# Substitutions in a minibinder against a cyanobacterial acyl-CoA/acyl-ACP dehydrogenase

The target is an acyl-CoA/acyl-ACP dehydrogenase from Cyanophyceae, possibly a single domain of it.

Target sequence: MRCLFRDAFIPDEWVLAAPCEDYVAHIRPGFILTQVGMGLGLTASCIELMQRSNKRLGHVNRFLDDQVDDLATDLQVARQHTYQLADQLNDCVGLADRPLIQGIIQARITAAELSLRSSQSAMLHAGARAYIHGNPVERKLREAYFVAIVTPALKHLKKMLAEMQETGVAILP

Starting binder: DDEPMAEFVEKLMRVFEKARNDDDTVGVLFSAVEEVRKYLARAYEKGEKVNYTLLIEFFEEILQ

All structures and outcomes below are computed predictions for the binding interface, not measurements.

## Step 1: R20Y/N21Y

R20Y/N21Y alters two binder loop residues. Both graze target R139, and N21 also brushes E143. The variant ranks far worse than the baseline, here the starting design. Y20 finds no stable partner, while Y21 lies against target M38, G41 and L42 and forms a backbone hydrogen bond with K140. The binder shifts, losing its F16 contact with target G41 and its T25 hydrogen bond to target E143. Accommodating the rings probably disrupts more than it adds.

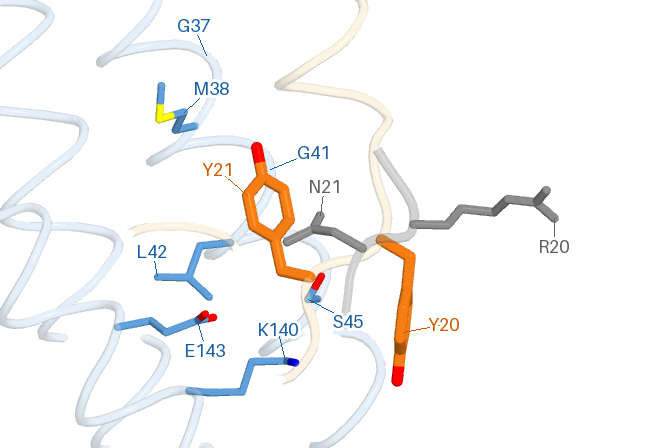
R20Y/N21Y near target M38, G41, L42 and K140, with the old binder overlaid on the new pose; old side chains are gray, new ones orange and target residues blue. Only one of the repeated predictions is pictured each time, with dashes for its possible hydrogen bonds; only those that persist from model to model count as bonds in the text.

## Step 2: E17D/A19R

E17D/A19R shortens a helix 1 glutamate that touches target G41, A44 and S45 and forms a salt bridge with R79, and enlarges a loop alanine that skims R139 and K140. Predicted binding weakens sharply. D17 loses the bridge but remains near the like-charged target E48. R19 pairs with target E143 but approaches the positive R139. Repulsion at either site may contribute.

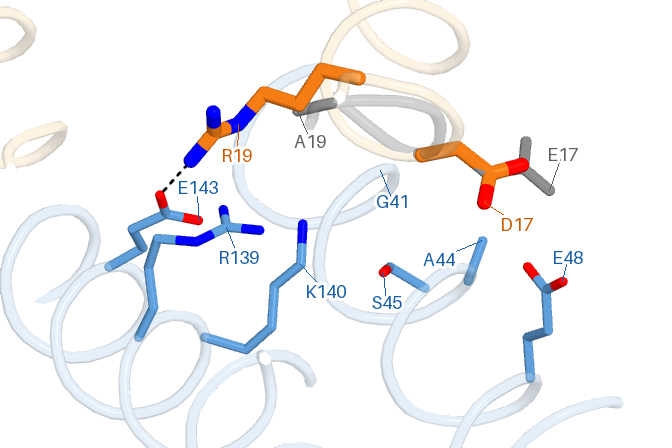
E17D/A19R with target A44, E48, R139 and E143.

## Step 3: D23L

D23L replaces a loop aspartate in marginal contact with target R139. The design ranks worse. Leucine is equally peripheral, and binder V26 trades target F146 for E143. A negative charge may suit this arginine-bearing edge better than a hydrophobic group.

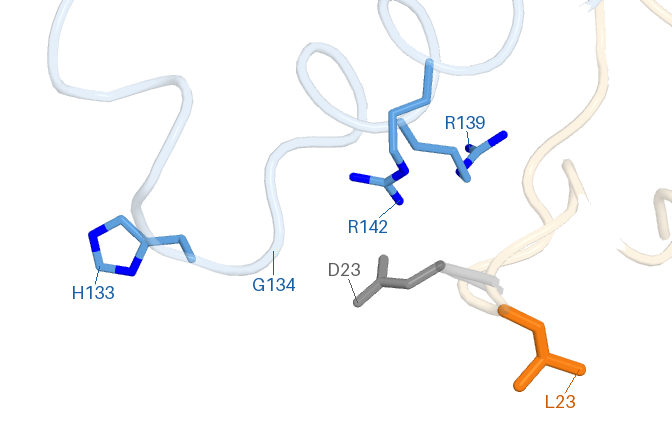
D23L near target R139 and R142.

## Step 4: P4N/V33I

In P4N/V33I, the proline only brushes target N90, whereas the helix 2 valine nestles among F31, M38, F146 and V150. By the model, the variant is less likely to bind. N4 stays marginal, I33 loses target V150, and binder F30 loses I149 and V150. The extra methyl group may crowd a snug site, although the loss of proline could also be responsible.

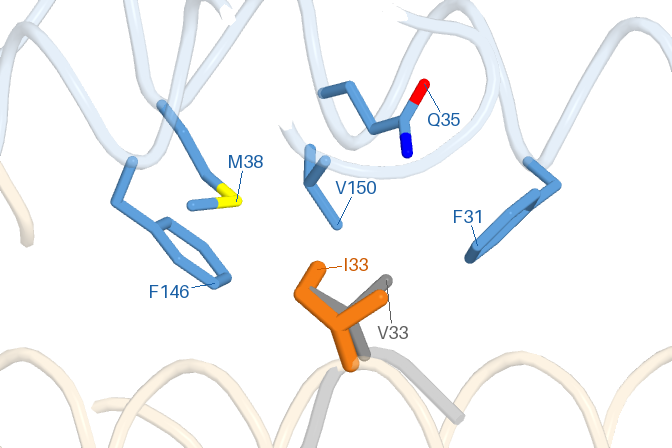
V33I among target F31, M38, F146 and V150.

## Step 5: A41I

A41I enlarges a helix 2 alanine that has no consistent contact with the target. The substitution is predicted to strengthen binding and joins the baseline. I41 reaches target P19 and Y23, and binder D24 gains a salt bridge with target R142. The branched side chain probably covers nonpolar surface that alanine is too short to reach.

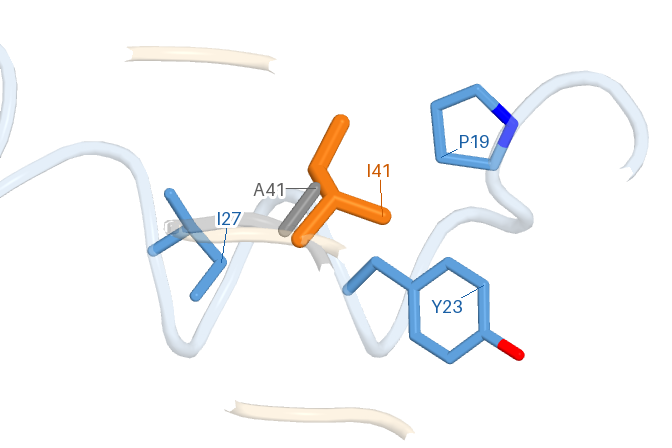
A41I beside target P19, Y23 and I27, with the old binder superimposed on the new pose.

## Step 6: E45D

E45D shortens a helix 2 glutamate that rests against target Y23 and hydrogen-bonds to it. The ranking hardly moves, and the baseline stays. D45 no longer engages Y23, while binder I41 picks up target I27. The hydrogen bond seems dispensable, or the new contact offsets it.

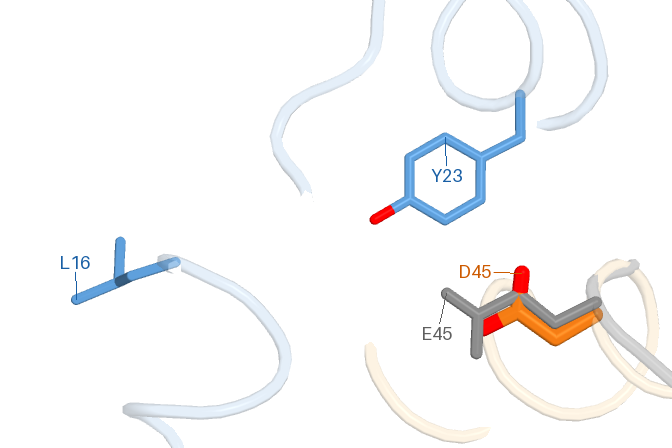
E45D near target L16 and Y23.

## Step 7: L12N/E45L

L12N/E45L exchanges a helix 1 leucine lying against target T34 and the glutamate bonded to target Y23. Predicted binding is about level with the baseline, which is retained. Neither new residue holds a contact, and the binder docks differently, so the tie says little about L12 in the original arrangement.

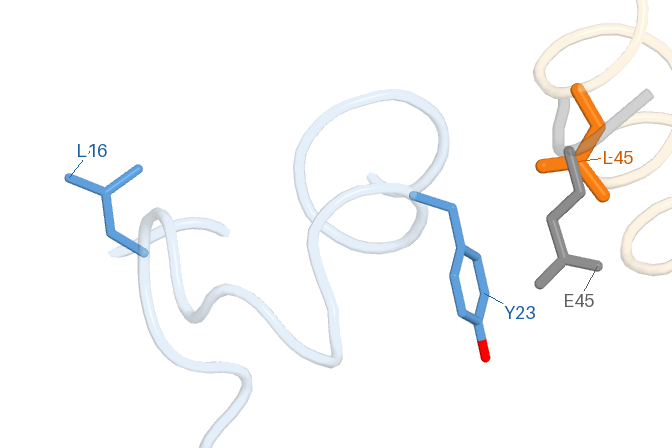
E45L near target L16 and Y23.

## Step 8: D24Q/V26K

D24Q/V26K removes the loop's salt bridge with target R142 and puts a charge on helix 2, where valine touches R142, E143 and F146. The variant ranks about the same and is not kept. The binder takes another orientation, with both new residues disengaged. Lysine may be unwelcome beside R142, but the contacts do not explain the unchanged rank.

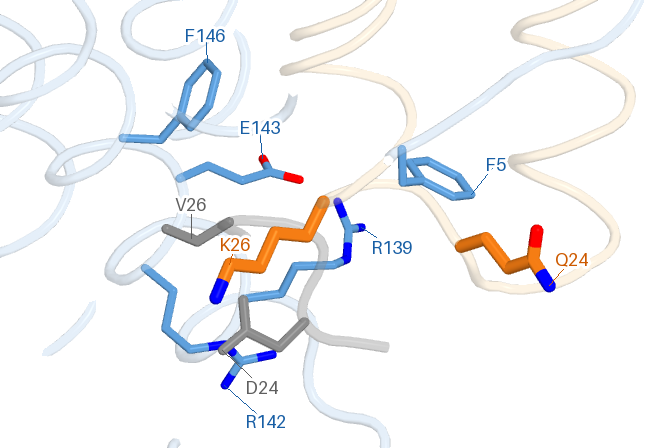
D24Q/V26K with target R139, R142, E143 and F146.

## Step 9: F16L

F16L replaces a helix 1 ring that covers target M38 and G41. The model makes this variant far less likely to bind. L16 keeps only M38, and the binding mode changes. Glycine leaves an opening on the target helix, which a broad, flat ring probably fills better than leucine.

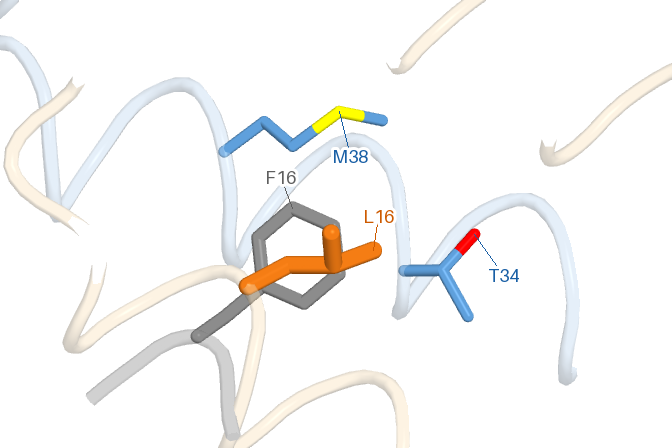
F16L near target T34 and M38, with the old binder overlaid on the new pose.

## Step 10: N21W/Y44N

N21W/Y44N changes two residues that hydrogen-bond to the target in the baseline: N21 to R139 and E143, and helix 2 Y44 to H26, while also lying against Y23 and I27. The pair ranks much worse. W21 extends to target F146, but N44 detaches, and the binder shifts, breaking its D24 salt bridge and T25 hydrogen bond. Bulk at position 21 may disturb the loop, as suspected in step 1, though losing Y44 is an equally plausible cause.

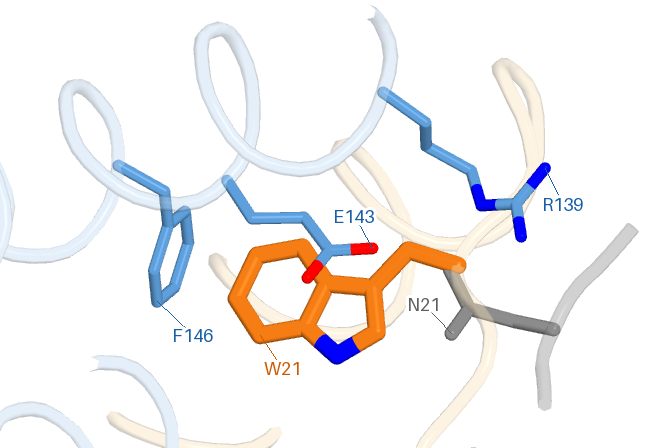
N21W against target R139, E143 and F146.

## Step 11: F8Q

F8Q makes a helix 1 position polar, where the starting design's ring touches target T34. Predicted binding is essentially unchanged, and F8 stays. Q8 has no lasting contact and the binder sits differently, so the ring's value in the baseline arrangement remains uncertain.

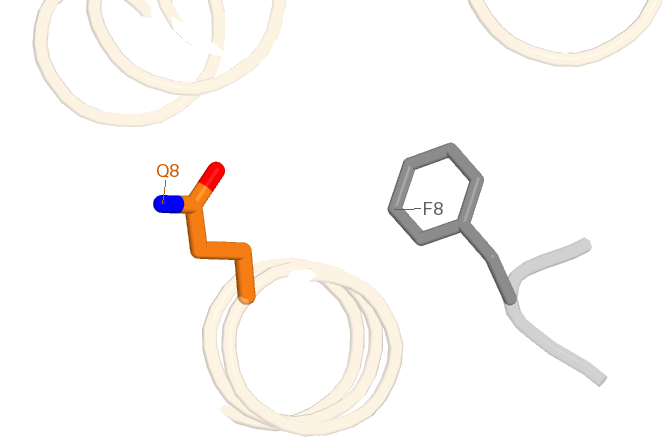
F8Q with the old binder superimposed on the new pose and no target residue near enough to draw.

## Step 12: P4K

P4K replaces the proline just before helix 1, which now rests against target N90. The substitution is predicted to weaken binding greatly. K4 only skims N90, and two distant links disappear: binder K38 to target D12, and binder Y44 to target H26. Proline may steady the start of the helix, which would also fit step 4, but the local contacts hardly account for so large a drop.

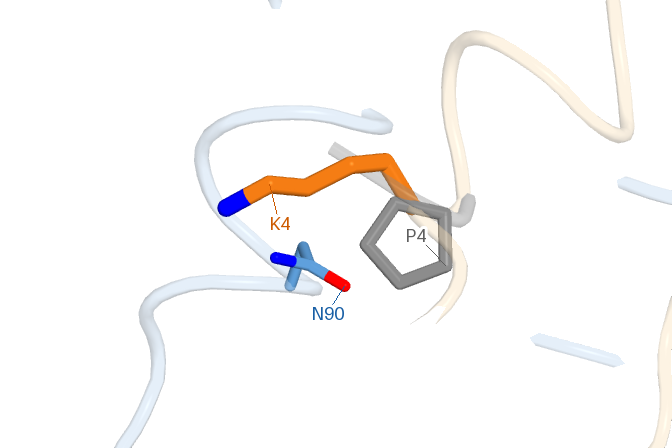
P4K beside target N90.

## Step 13: V9L/E61A

V9L/E61A lengthens a helix 1 valine touching target L33 and trims a helix 3 glutamate that does not engage the target. The design ranks better and becomes the baseline. L9 keeps L33, and A61 remains uninvolved. Binder M5, A6 and L12 gain contacts with target L89, Y83 and G37, respectively, although the K38 salt bridge is lost. Leucine may seat helix 1 more closely, but neither substitution is tested alone.

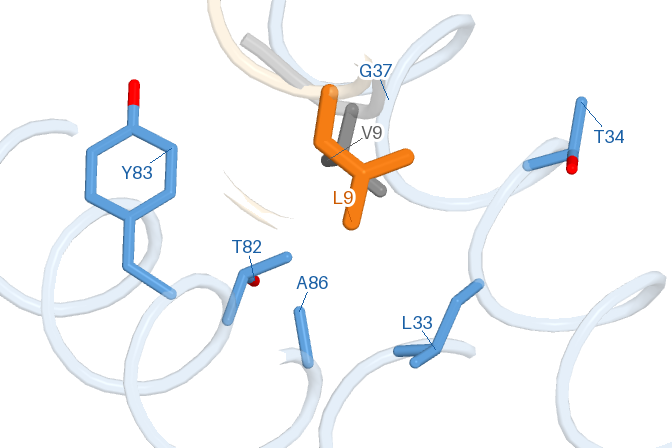
V9L with target L33, T34, Y83 and A86.

## Step 14: M13E

M13E introduces a charge where helix 1 methionine sits among target G37, L40, R79, T82 and Y83. Binding becomes less likely, by the model. E13 forms a salt bridge with R79 and a hydrogen bond with Y83, but the binder shifts, and its M5 and V36 lose target L89 and F31. The polar bonds probably do not repay the cost of placing a carboxylate in a partly hydrophobic pocket.

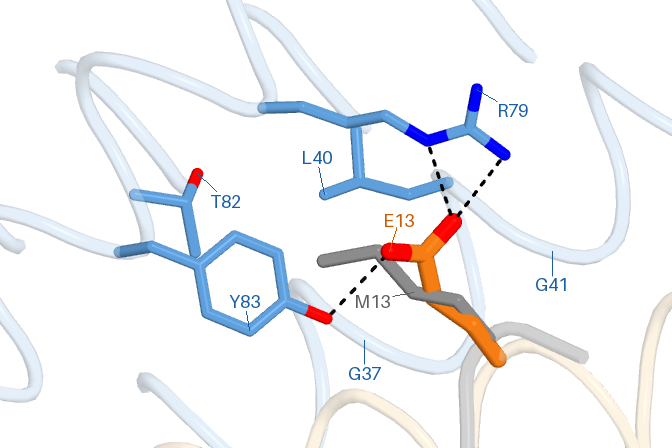
M13E among target G37, L40, R79 and Y83.

## Step 15: E17R

E17R reverses the charge of a residue that now touches target A44, shares a backbone hydrogen bond with G41 and lies near E48. The variant ranks on a par with the baseline and is not adopted. Arginine could in principle pair with E48, but the binder docks another way and R17 finds no partner. Removing the like-charge pair brings no evident benefit.

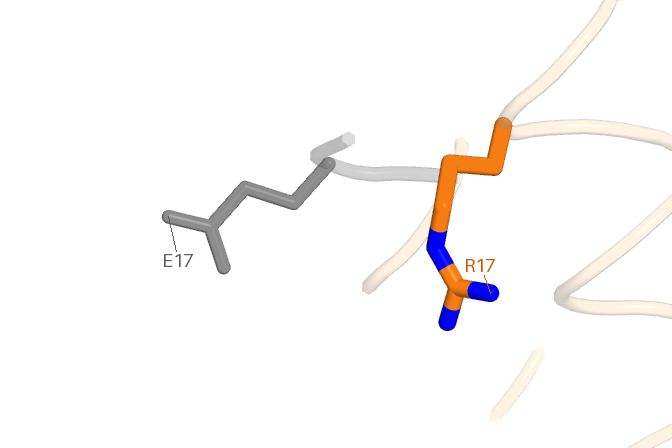
E17R with the old binder overlaid on the new pose and no target residue within drawing range.

## Step 16: V26I

V26I adds a methyl group to the valine contacting target R142, E143 and F146. Predicted binding shows little change, and valine is retained. I26 keeps R142 and E143 but loses F146, suggesting that this site tolerates extra bulk without rewarding it.

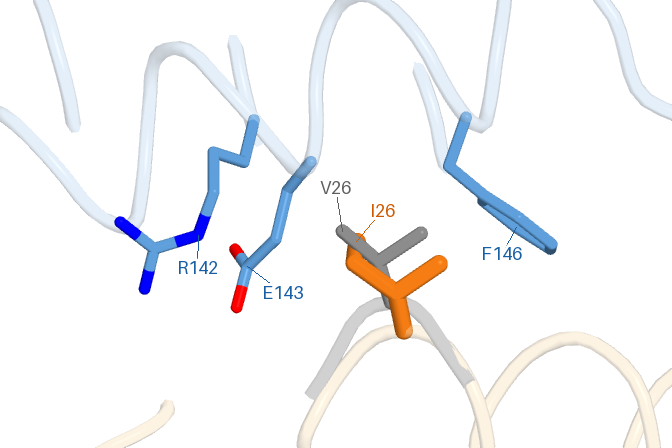
V26I beside target R142, E143 and F146.

## Step 17: E17R/R20E

E17R/R20E swaps the charges of E17, beside target G41, A44 and E48, and loop residue R20, which has no regular partner on the target. The combination ranks far below the baseline. The model cannot place the binder reliably, so no contacts explain the result. Since E17R alone is neutral, the drop requires R20E, by itself or in combination.

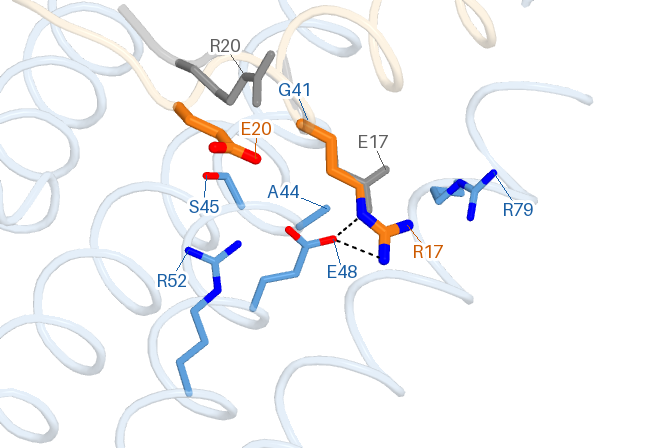
E17R/R20E with target G41, A44, E48 and R79.

## Step 18: R20E

R20E now reverses only the charge of the unengaged loop arginine. The rank is about the same, so the baseline stands. E20 grazes target R139, and binder A19 gains a backbone hydrogen bond with target K140. With each reversal tolerated separately, the drop in step 17 appears to arise from combining them.

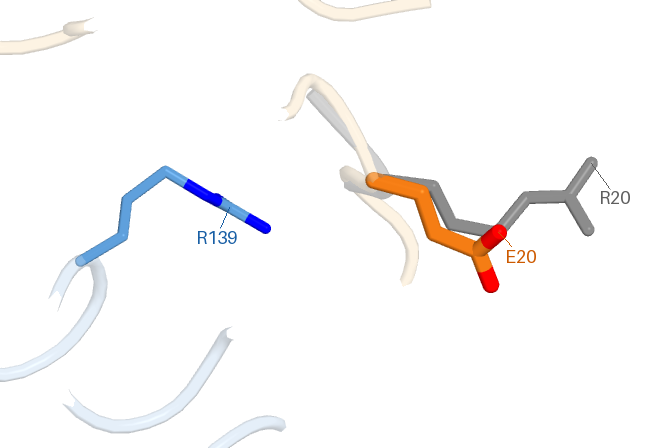
R20E near target R139.

## Step 19: V26I/V50P

V26I/V50P enlarges the valine against target R142, E143 and F146 and puts proline at a loop position that does not touch the target. By the model, binding is about as likely as before, and neither substitution is kept. I26 again loses F146, and P50 stays clear of the target, so stiffening this loop appears to add nothing.

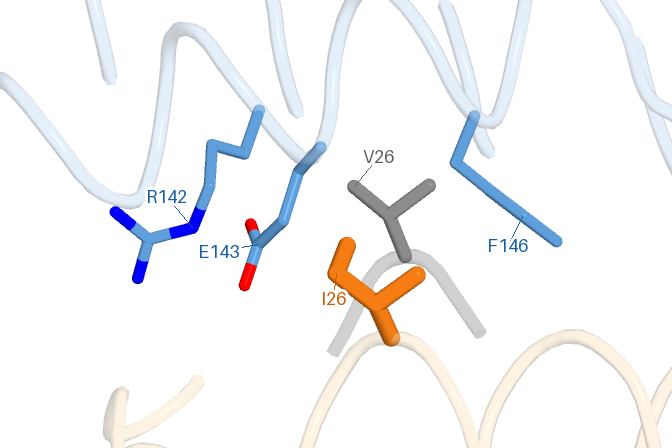
V26I with target R142, E143 and F146.

## The resulting design

The best design is V9L/A41I/E61A, from steps 5 and 13. It ranks far better than the starting binder, and its interface is predicted with confidence.

Final sequence: DDEPMAEFLEKLMRVFEKARNDDDTVGVLFSAVEEVRKYLIRAYEKGEKVNYTLLIEFFEAILQ

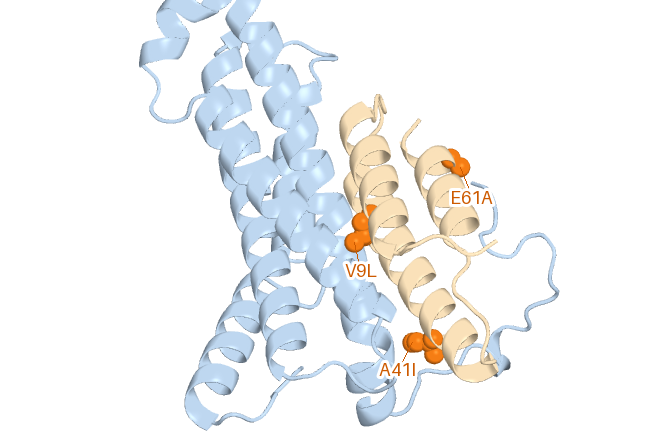
The final complex, with the target pale blue, the binder pale orange and the side chains that differ from the start as orange spheres.

## What the predictions favor

The predictions favor a largely hydrophobic face across binder helices 1 and 2. On helix 1, they prefer an aromatic ring at 16 over target M38 and G41, and methionine over glutamate at 13 beside target L40 and Y83. Leucine at 9, against target L33, is favored together with A61, and proline is preferred at 4.

On helix 2, a larger aliphatic residue at 41 covers target Y23 and I27, and Y44 adjoins it on target H26 and I27. Binder L29, F30, V33, V36 and L40 cover the patch formed by target F31, M38, F146, I149 and V150. Of these, only V33 is varied, within a paired substitution, and valine remains the safer choice.

The loop facing target R139 to E143 appears to suit small polar residues such as N21 and D23. Binder positions 20, 26, 45 and 50 accept some changes without gain. The predictions argue against bulky rings at 21, leucine at 23, reversing the charges at 17 and 20 together, and trading hydrophobic packing for a salt bridge.